# Nanobody variants against an Acidobacteriota biotin carboxyl carrier protein

The target was the biotin carboxyl carrier protein of acetyl-CoA carboxylase from an Acidobacteriota bacterium.

Target sequence: MDFDDITRILDLMREHELAEFELERDDFKLRLRKQGPAGDGGDEDVAFAIVKSPIVGTFYRAPEPGAAPYADVGQVVKKGQTLCVIEAMKLMNEITADTDGEVVKVYVENAQSVQYGERLFAIKPR

Starting nanobody, numbered sequentially along the chain: QVQLQESGGGLVQPGGSLRLSCAASGSISGIMSMGWYRQVPGKERELVATISFNGNTRFADSARGRFTISRGNAKNTVYLQMNNLKPEDTAVYYCWSWSVGGGPTETWGQGTQVTVSS

Backbone model:
């Protein structure tokens, strides 16, 4: 592992807002910890409501071409509001918000496959 | 595949009303949205109204307030009620559906003529 690899890992930590990274392979172990606010004055990472897929299927953000997404980053959603649809075997599964809040992240792009338990949205409560 | 059959077009006076019907058949479980577009000769098809599987609707500005769209769930049929029709509503109206499952696919009906003239 060279210095360029470590730089790429640090970029990934920043891009995905990770506080820690750990890699172990062969007789090598790398641990990186990001110094910064841990839920004080910053984003409430621990307080975010994470919406996960309840099934394996295909993720759709909008009801049709040309329509606005059901929910997008920066939008305020209410409990029960549709966030997306997961299609499995031609059955449509509406995924709704569990809480009121602001959508702060959308993890999946339209028309991509998702696994059971895969993160779909992060919602900052109230 | 989805097949779409339209009905209900015709000639109507300005200010009158008309109801279009579209019945979907075939692989209908994958339909996410249905609705209508319209086309005046020499112009591109334009949105009129759509309704999603969960009942949400979209309307073109020209249709909002005058047209309503509804779904007969038992028959997989979508209705466009057109009120207060104007000569500029004269067009061929196409039923449209958007399906998912095996990849997104648009389906179009053959079209029905609506003519608003005295």
């Amino acid at each position: 592992m060279d210095f360029d690899d470590i730089t790429r890992i640090l970029d990934l930590m920043r891009e995905h807002e990770l506080a820690e990274f750990e890699l172990e392979r062969d007789d090598f172990k790398l641990r990186l910890r990001k110094q910064g606010p841990a839920g004080d004055g910053g984003d409430e990472d621990v307080a975010f409501a994470i919406v996960k897929s309840p099934i394996v299927g295909t993720f759709y953000r909008a009801p049709e071409p040309g329509a606005a997404p059901y929910a997008d980053v920066g939008q305020v959603v209410k409990k029960g509001q549709t966030l997306c649809v997961i299609e499995a075997m031609k059955l449509m599964n509406e995924i709704t918000a569990d809480t009121d809040g602001e959508v702060v992240k959308v993890y999946v792009e339209n028309a991509q496959s998702v696994q059971y338990g895969e993160r779909l949205f992060a919602i900052k409560p109230r | 595949q989805v097949q779409l059959q339209e009905s209900g077009g015709g000639l109507v006076q300005p200010g009158g009303s008309l109801r279009l019907s579209c019945a979907a058949s075939g692989s209908i479980s994958g339909i996410m949205s249905m609705g209508w577009y319209r086309q005046v000769p020499g112009k591109e098809r334009e949105l009129v109204a759509t309704i999603s599987f969960n009942g949400n609707t979209r309307f073109a500005d020209s249709a909002r307030g005058r047209f309503t769209i509804s779904r007969g769930n038992a028959k997989n049929t979508v209705y466009l009620q057109m009120n207060n029709l104007k000569p500029e509503d004269t067009a061929v109206y196409y039923c449209w559906s958007w399906s998912v499952g095996g990849g997104p696919t648009e389906t179009w009906g053959q079209g029905t003529q609506v003519t608003v003239s005295s």

All structures and changes in binding described here were predicted by computation, not measured.

## CDR2 and the surface around target Tyr70

The first variant changed binder Ser29 to Gly, Asn54 to Ile and Asn56 to Gln, and was predicted to stabilize the complex. Asn54 had hydrogen-bonded to target Glu94, whereas Ile54 lay against target Tyr70 and Thr82. Gln56 also reached Tyr70, where Asn56 had made no lasting contact. Position 29, in CDR1, stayed peripheral. Covering the aromatic ring may have outweighed the lost polar bond, and this variant became the incumbent, the best design so far.

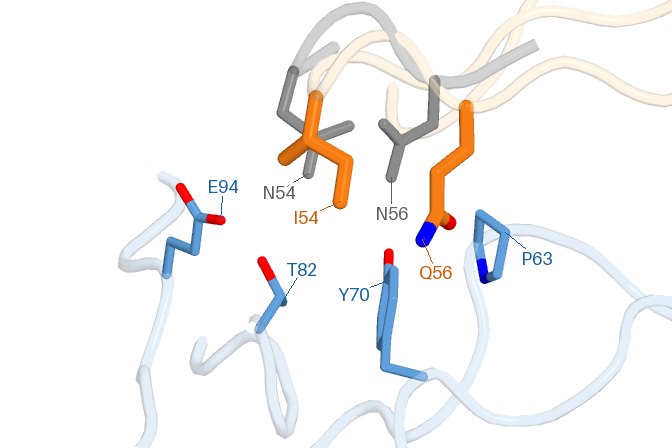
Asn54 to Ile and Asn56 to Gln are shown near target Tyr70, Thr82 and Glu94, with old side chains gray, new ones orange and target residues blue. Only one of the repeated predictions is pictured each time, with dashes for its possible hydrogen bonds; the text follows the consensus of the predictions, so the two can differ.

With Gly29 to Leu, Ser52 to Leu and Pro104 to Ser, computed binding fell sharply. The variant could not be placed reliably on the target, so its contacts were unknown. Ser52 had rested against target Pro63, where leucine may be too bulky.

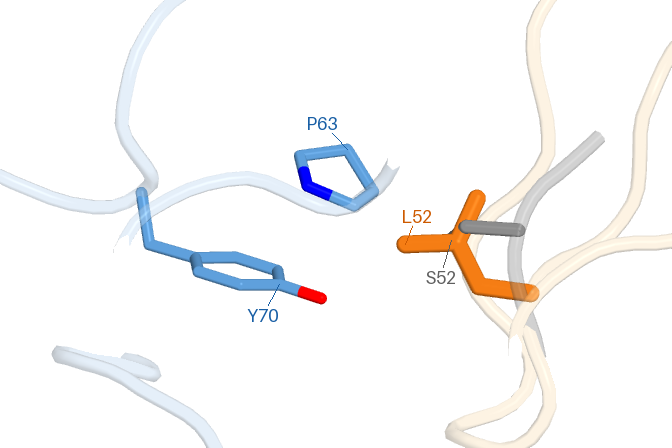
Ser52 to Leu is shown with target Pro63 and Tyr70.

Gly29 to Phe, Phe53 to Leu and Gln56 to Ser were together predicted to destabilize the complex. Phe53 had covered target Val85 and Met92, but leucine only grazed Met92. The shorter Ser56 lost target Tyr70, and Phe29 gained no firm contact, suggesting a net loss of buried surface.

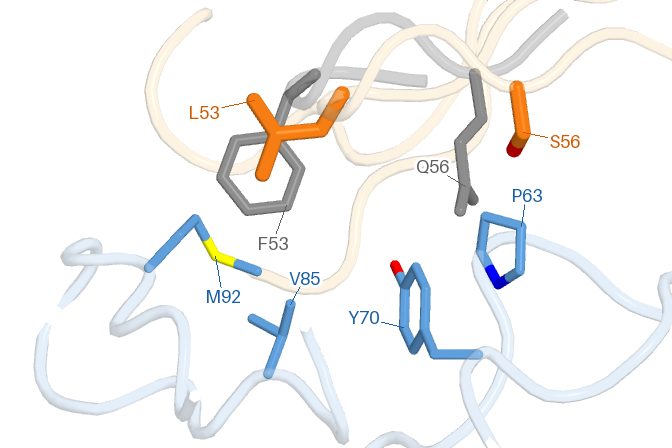
Phe53 to Leu and Gln56 to Ser are shown with target Pro63, Tyr70, Val85 and Met92.

## Target Pro63, Glu64 and the neighboring strands

Computed binding went up with Ser33 to Thr, Ser52 to Asp and Trp96 to Tyr. Thr33 hydrogen-bonded to the backbone of target Pro63, where Ser33 had bonded to target Glu64. Asp52 kept the Pro63 contact and added a hydrogen bond to target Tyr70, whose hydroxyl is a natural partner for a carboxylate. Tyr96 touched Glu64 more lightly than tryptophan had, while binder framework residue Tyr37 gained a bond to Glu64 and binder Gln56 gained one to target Thr82. This polar network probably helped, and all three replacements entered the incumbent.

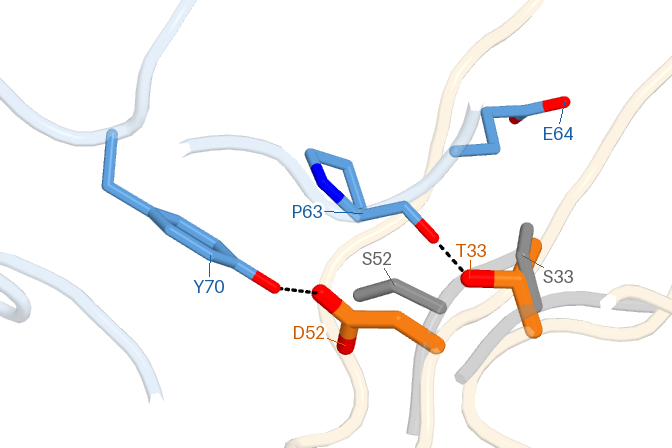
Ser33 to Thr and Ser52 to Asp are shown with target Pro63, Glu64 and Tyr70.

A variant combining Gly29 to Asp, Phe53 to Trp and Arg58 to Val was predicted to destabilize the complex greatly. No dependable binding geometry emerged. Valine could not reproduce the salt bridge from Arg58 to target Glu64, and tryptophan may have crowded target Val85 and Met92.

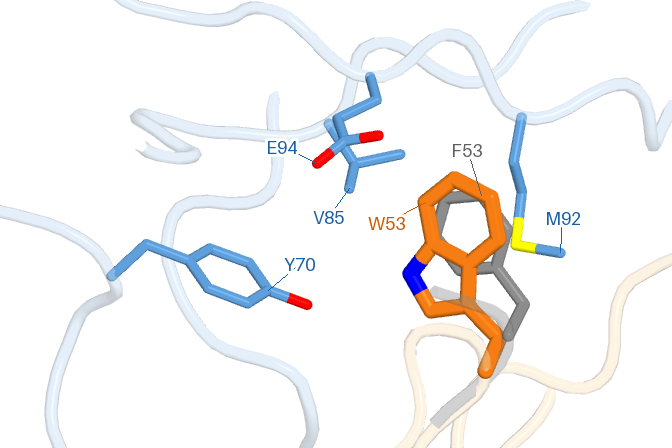
Phe53 to Trp is shown with target Tyr70, Val85, Met92 and Glu94.

Thr33 to Asn with Tyr96 to Phe lowered computed binding substantially. Asn33 bonded to target Glu64 instead of the Pro63 backbone. Phe96 sat closer to Glu64, but binder Thr50 lost its contact and hydrogen bond there, and binder Met32 left target Tyr70. The pair apparently disturbed the arrangement around the glutamate.

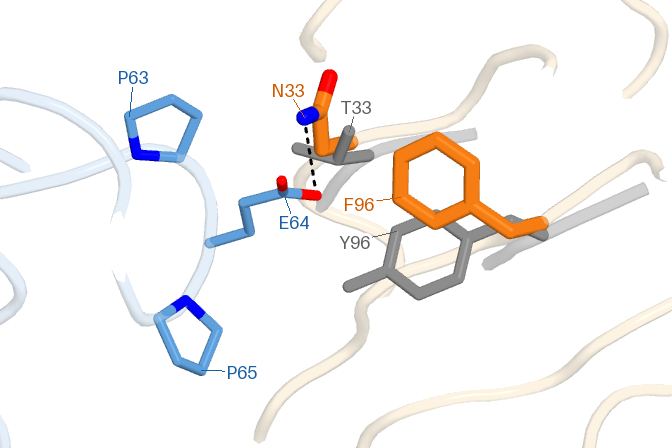
Thr33 to Asn and Tyr96 to Phe are shown with target Pro63, Glu64 and Pro65.

A large drop in computed binding followed Gly30 to Gln, Phe53 to Ile and Val100 to Leu. The modelled placement was uncertain. Val100, in CDR3, had fitted against target Tyr60 and Glu87, and Phe53 against the hydrophobic patch nearby, so preserving nonpolar character without shape may have been insufficient.

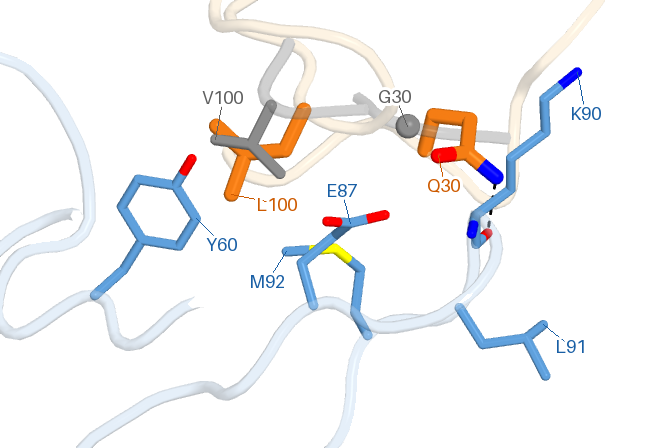
Val100 to Leu and Gly30 to Gln are shown with target Tyr60, Glu87, Lys90, Leu91 and Met92.

Gly30 to Asp, Met32 to Gln and Gly101 to Tyr were predicted to be strongly destabilizing. Both glycines had been marginal, whereas Asp30 hydrogen-bonded to the target backbone at Lys90 and Met92, and Tyr101 leaned on Lys90. However, Gln32, though bonded to target Tyr70, lost methionine's contact with target Val85, and binder Ile54 left Tyr70. Gains at the edge seemingly could not offset a polar amide in a hydrophobic site.

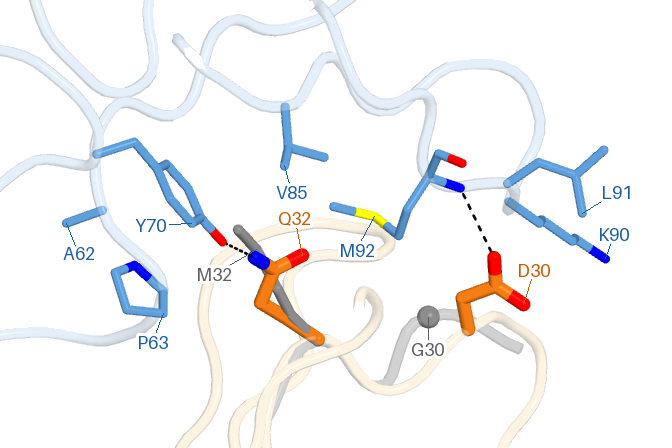
Met32 to Gln and Gly30 to Asp are shown with target Pro63, Tyr70, Val85, Lys90 and Met92.

Computed binding went far down for Gly29 to Asp, Asp52 to Tyr and Gln56 to Leu. The prediction did not settle on a trustworthy complex. The replacements removed the side chains that had hydrogen-bonded to target Tyr70 and Thr82, a plausible cause.

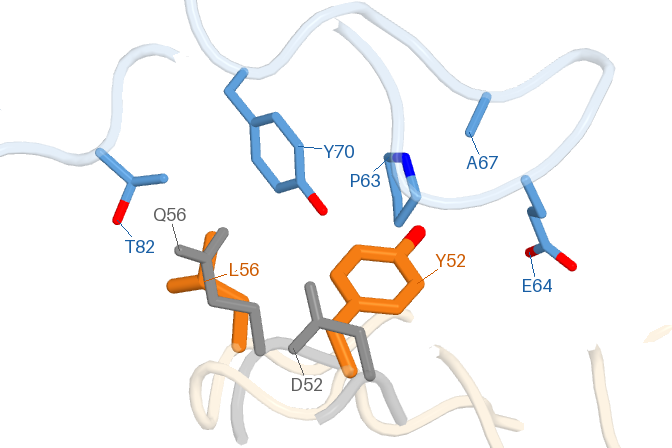
Asp52 to Tyr and Gln56 to Leu are shown with target Pro63, Tyr70 and Thr82.

Pairing Met32 to Tyr with Asp52 to Glu was also predicted to destabilize the complex severely. Its geometry was likewise unresolved. Both original residues had touched target Pro63 and Tyr70, where there may be little room for a rigid ring or a longer acid.

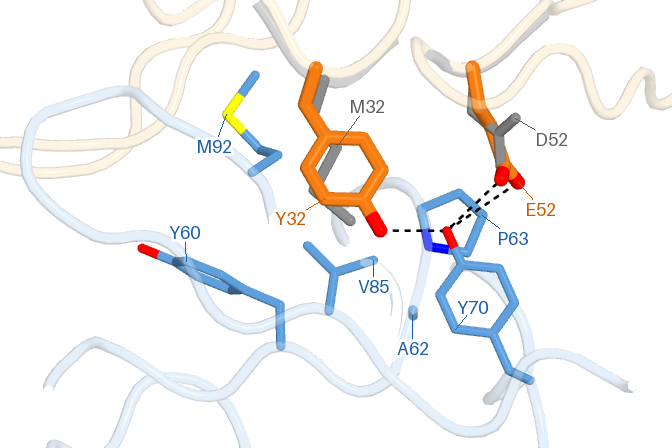
Met32 to Tyr and Asp52 to Glu are shown with target Pro63, Tyr70, Val85 and Met92.

## CDR1 and CDR3, from target Lys90 to Tyr60 and Glu64

Gly29 to Thr and Pro104 to Thr raised computed binding. Gly29 had only skimmed target Lys90 and Met92, and Pro104 target Tyr60. Thr29 now sat against Lys90 and Thr104 against Tyr60. These compact side chains appeared to extend the interface without disturbing its center, and both were carried forward in the new incumbent.

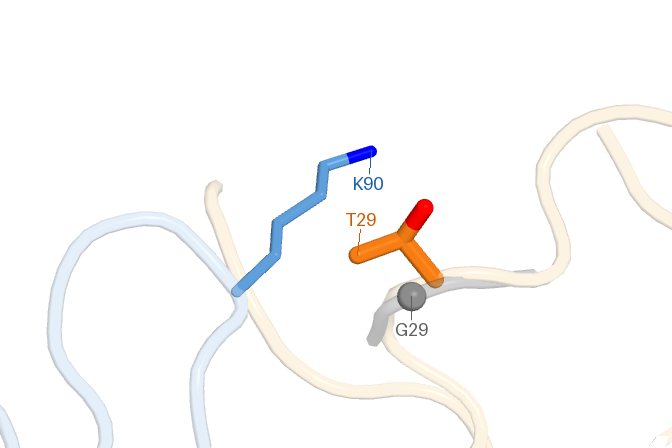
Gly29 to Thr is shown with target Lys90.

The variant with Gly30 to Asp and Tyr96 to His showed a steep decline in computed binding. Asp30 formed a salt bridge with target Lys90, but His96 drew back from target Glu64, which Tyr96 contacted in the incumbent, and binder Tyr37 lost its bond to that glutamate. An exposed salt bridge may have been poor compensation, and losing glycine's flexibility may have added a cost.

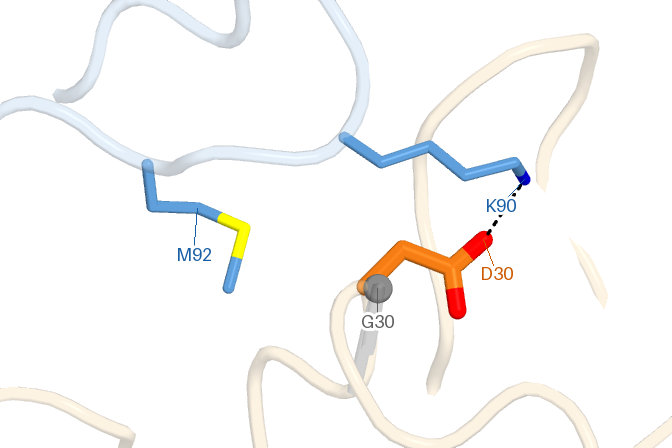
Gly30 to Asp is shown with target Lys90 and Met92.

Thr29 to Phe, Thr33 to Ser and Tyr96 to Trp were predicted to destabilize the complex markedly. Phe29 only brushed target Lys90, and Ser33 traded the target Pro63 backbone for Glu64. Trp96 still touched Glu64, but the bonds from binder Tyr37 to Glu64 and from binder Gln56 to target Thr82 disappeared, suggesting a shifted fit.

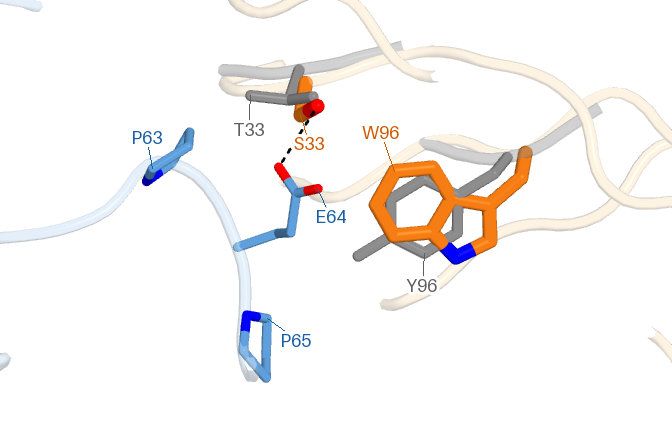
Thr33 to Ser and Tyr96 to Trp are shown with target Pro63, Glu64 and Pro65.

For Thr29 to Ser, Phe53 to Leu and Val100 to Pro, computed binding dropped heavily. No credible docking arrangement was found. Val100 had contacted target Tyr60, Glu87 and Met92, and proline could have bent CDR3 away while leucine covered less of the adjacent patch.

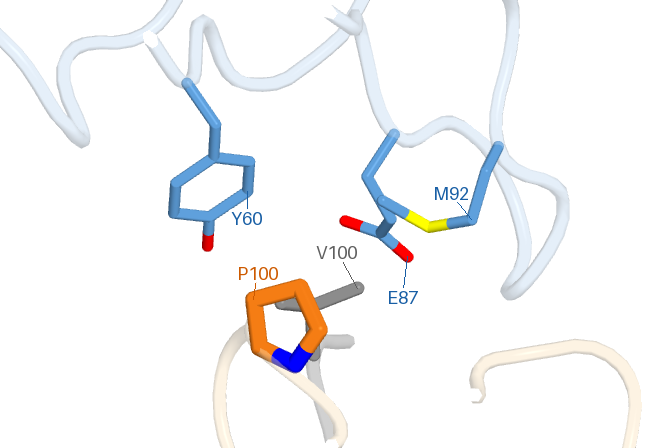
Val100 to Pro is shown with target Tyr60, Glu87 and Met92.

Thr33 to Ser and Tyr96 to Trp, this time with Thr29 retained, sent computed binding far down. Ser33 again bonded to target Glu64 rather than Pro63, and Trp96 stayed against Glu64. Binder Tyr37 and Gln56 again lost their hydrogen bonds, and binder Thr104 left target Tyr60. Restoring this starting pair was thus sufficient for a large predicted loss, although the two replacements were not separated.

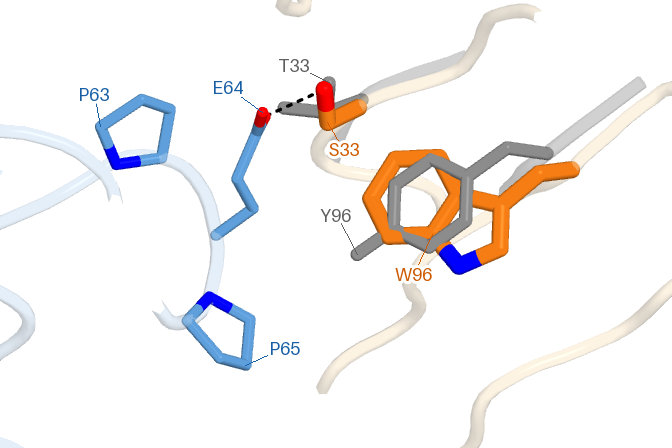
Thr33 to Ser and Tyr96 to Trp are shown with target Pro63, Glu64 and Pro65.

## Side chains facing target Met92 and Pro63

Phe53 to Ile, Arg58 to Lys and Val100 to Thr were predicted to destabilize the complex considerably. The binder's position was too uncertain to assign contacts. Lysine kept the charge but not the guanidinium group that had paired with target Glu64. Threonine put a hydroxyl where valine had met target Tyr60 and Met92, and isoleucine removed the ring over target Val85. Any of these could have contributed.

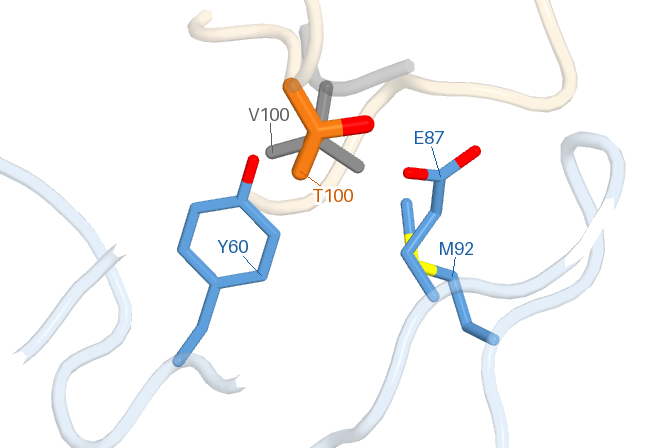
Val100 to Thr is shown with target Tyr60, Glu87 and Met92.

Computed binding fell a long way with Asp52 to Val and Trp98 to Asn. This variant also lacked a reliable placement. Trp98 had spanned target Tyr60, Pro63, Glu64 and Pro65, a broad surface that asparagine is unlikely to cover, and valine could not keep the bond from Asp52 to target Tyr70.

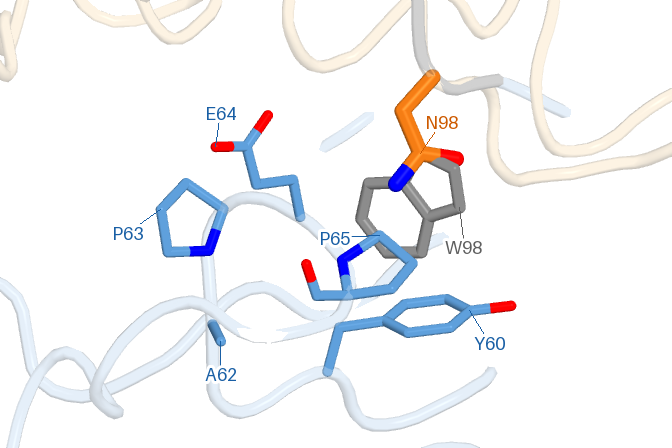
Trp98 to Asn is shown with target Tyr60, Pro63, Glu64 and Pro65, with the variant laid onto the incumbent's pose.

Thr29 to Ser, Phe53 to Leu and Thr104 to Pro produced a large predicted destabilization. Ser29 gained a hydrogen bond to the backbone of target Lys90, but Leu53 kept target Met92 without Val85, and Pro104 receded from target Tyr60. Binder Tyr96 took over from Tyr37 in bonding to target Glu64, while binder Asp52 and Gln56 lost their bonds. Poorer filling of the hydrophobic patch may have unsettled CDR2.

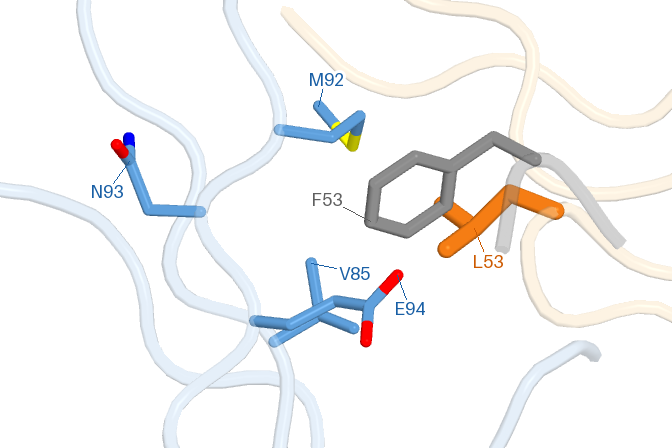
Phe53 to Leu is shown with target Val85, Met92, Asn93 and Glu94.

## The overall interface

The best design carried Ser29 to Thr, Ser33 to Thr, Ser52 to Asp, Asn54 to Ile, Asn56 to Gln, Trp96 to Tyr and Pro104 to Thr. Its computed binding was far above that of the starting nanobody, and its interface was predicted with confidence.

Final sequence: QVQLQESGGGLVQPGGSLRLSCAASGSITGIMTMGWYRQVPGKERELVATIDFIGQTRFADSARGRFTISRGNAKNTVYLQMNNLKPEDTAVYYCYSWSVGGGTTETWGQGTQVTVSS

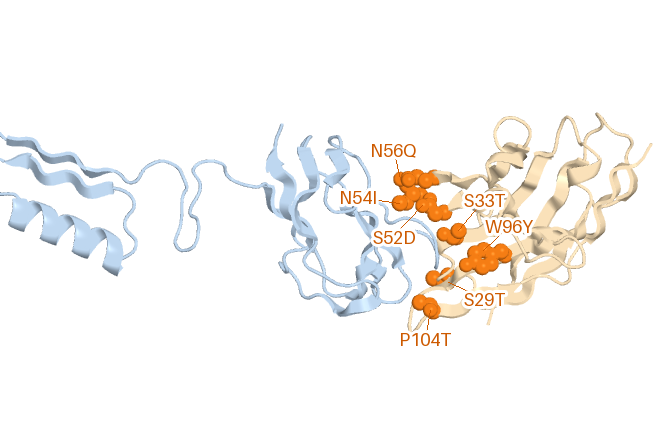
The final complex is shown with the target pale blue, the binder pale orange and side chains that differ from the start as orange spheres.

Because replacements came in groups, preferences at single positions are inferred. The predictions favor surrounding target Glu64 with binder Arg58 for a salt bridge, Tyr37 for a hydrogen bond, and Thr33, Thr50 and Tyr96 for close contact, with Thr33 also bonding to the target Pro63 backbone. Around target Tyr70 and Thr82, they favor a short acid at binder position 52, nonpolar Ile54 and a long amide at 56.

The target's nonpolar surfaces appear to need matching shapes: binder Met32 and Phe53 over Val85, Phe53 and Val100 against Met92, and the broad ring of Trp98 across Tyr60, Pro63 and Pro65. At the rim, threonines at binder positions 29 and 104 suit target Lys90 and Tyr60.

The predictions argue against bulk at binder position 52, polar groups at 32 or 100, and trading central contacts for new bonds near target Lys90. They also favor keeping Phe53, since every variant that replaced it lowered computed binding.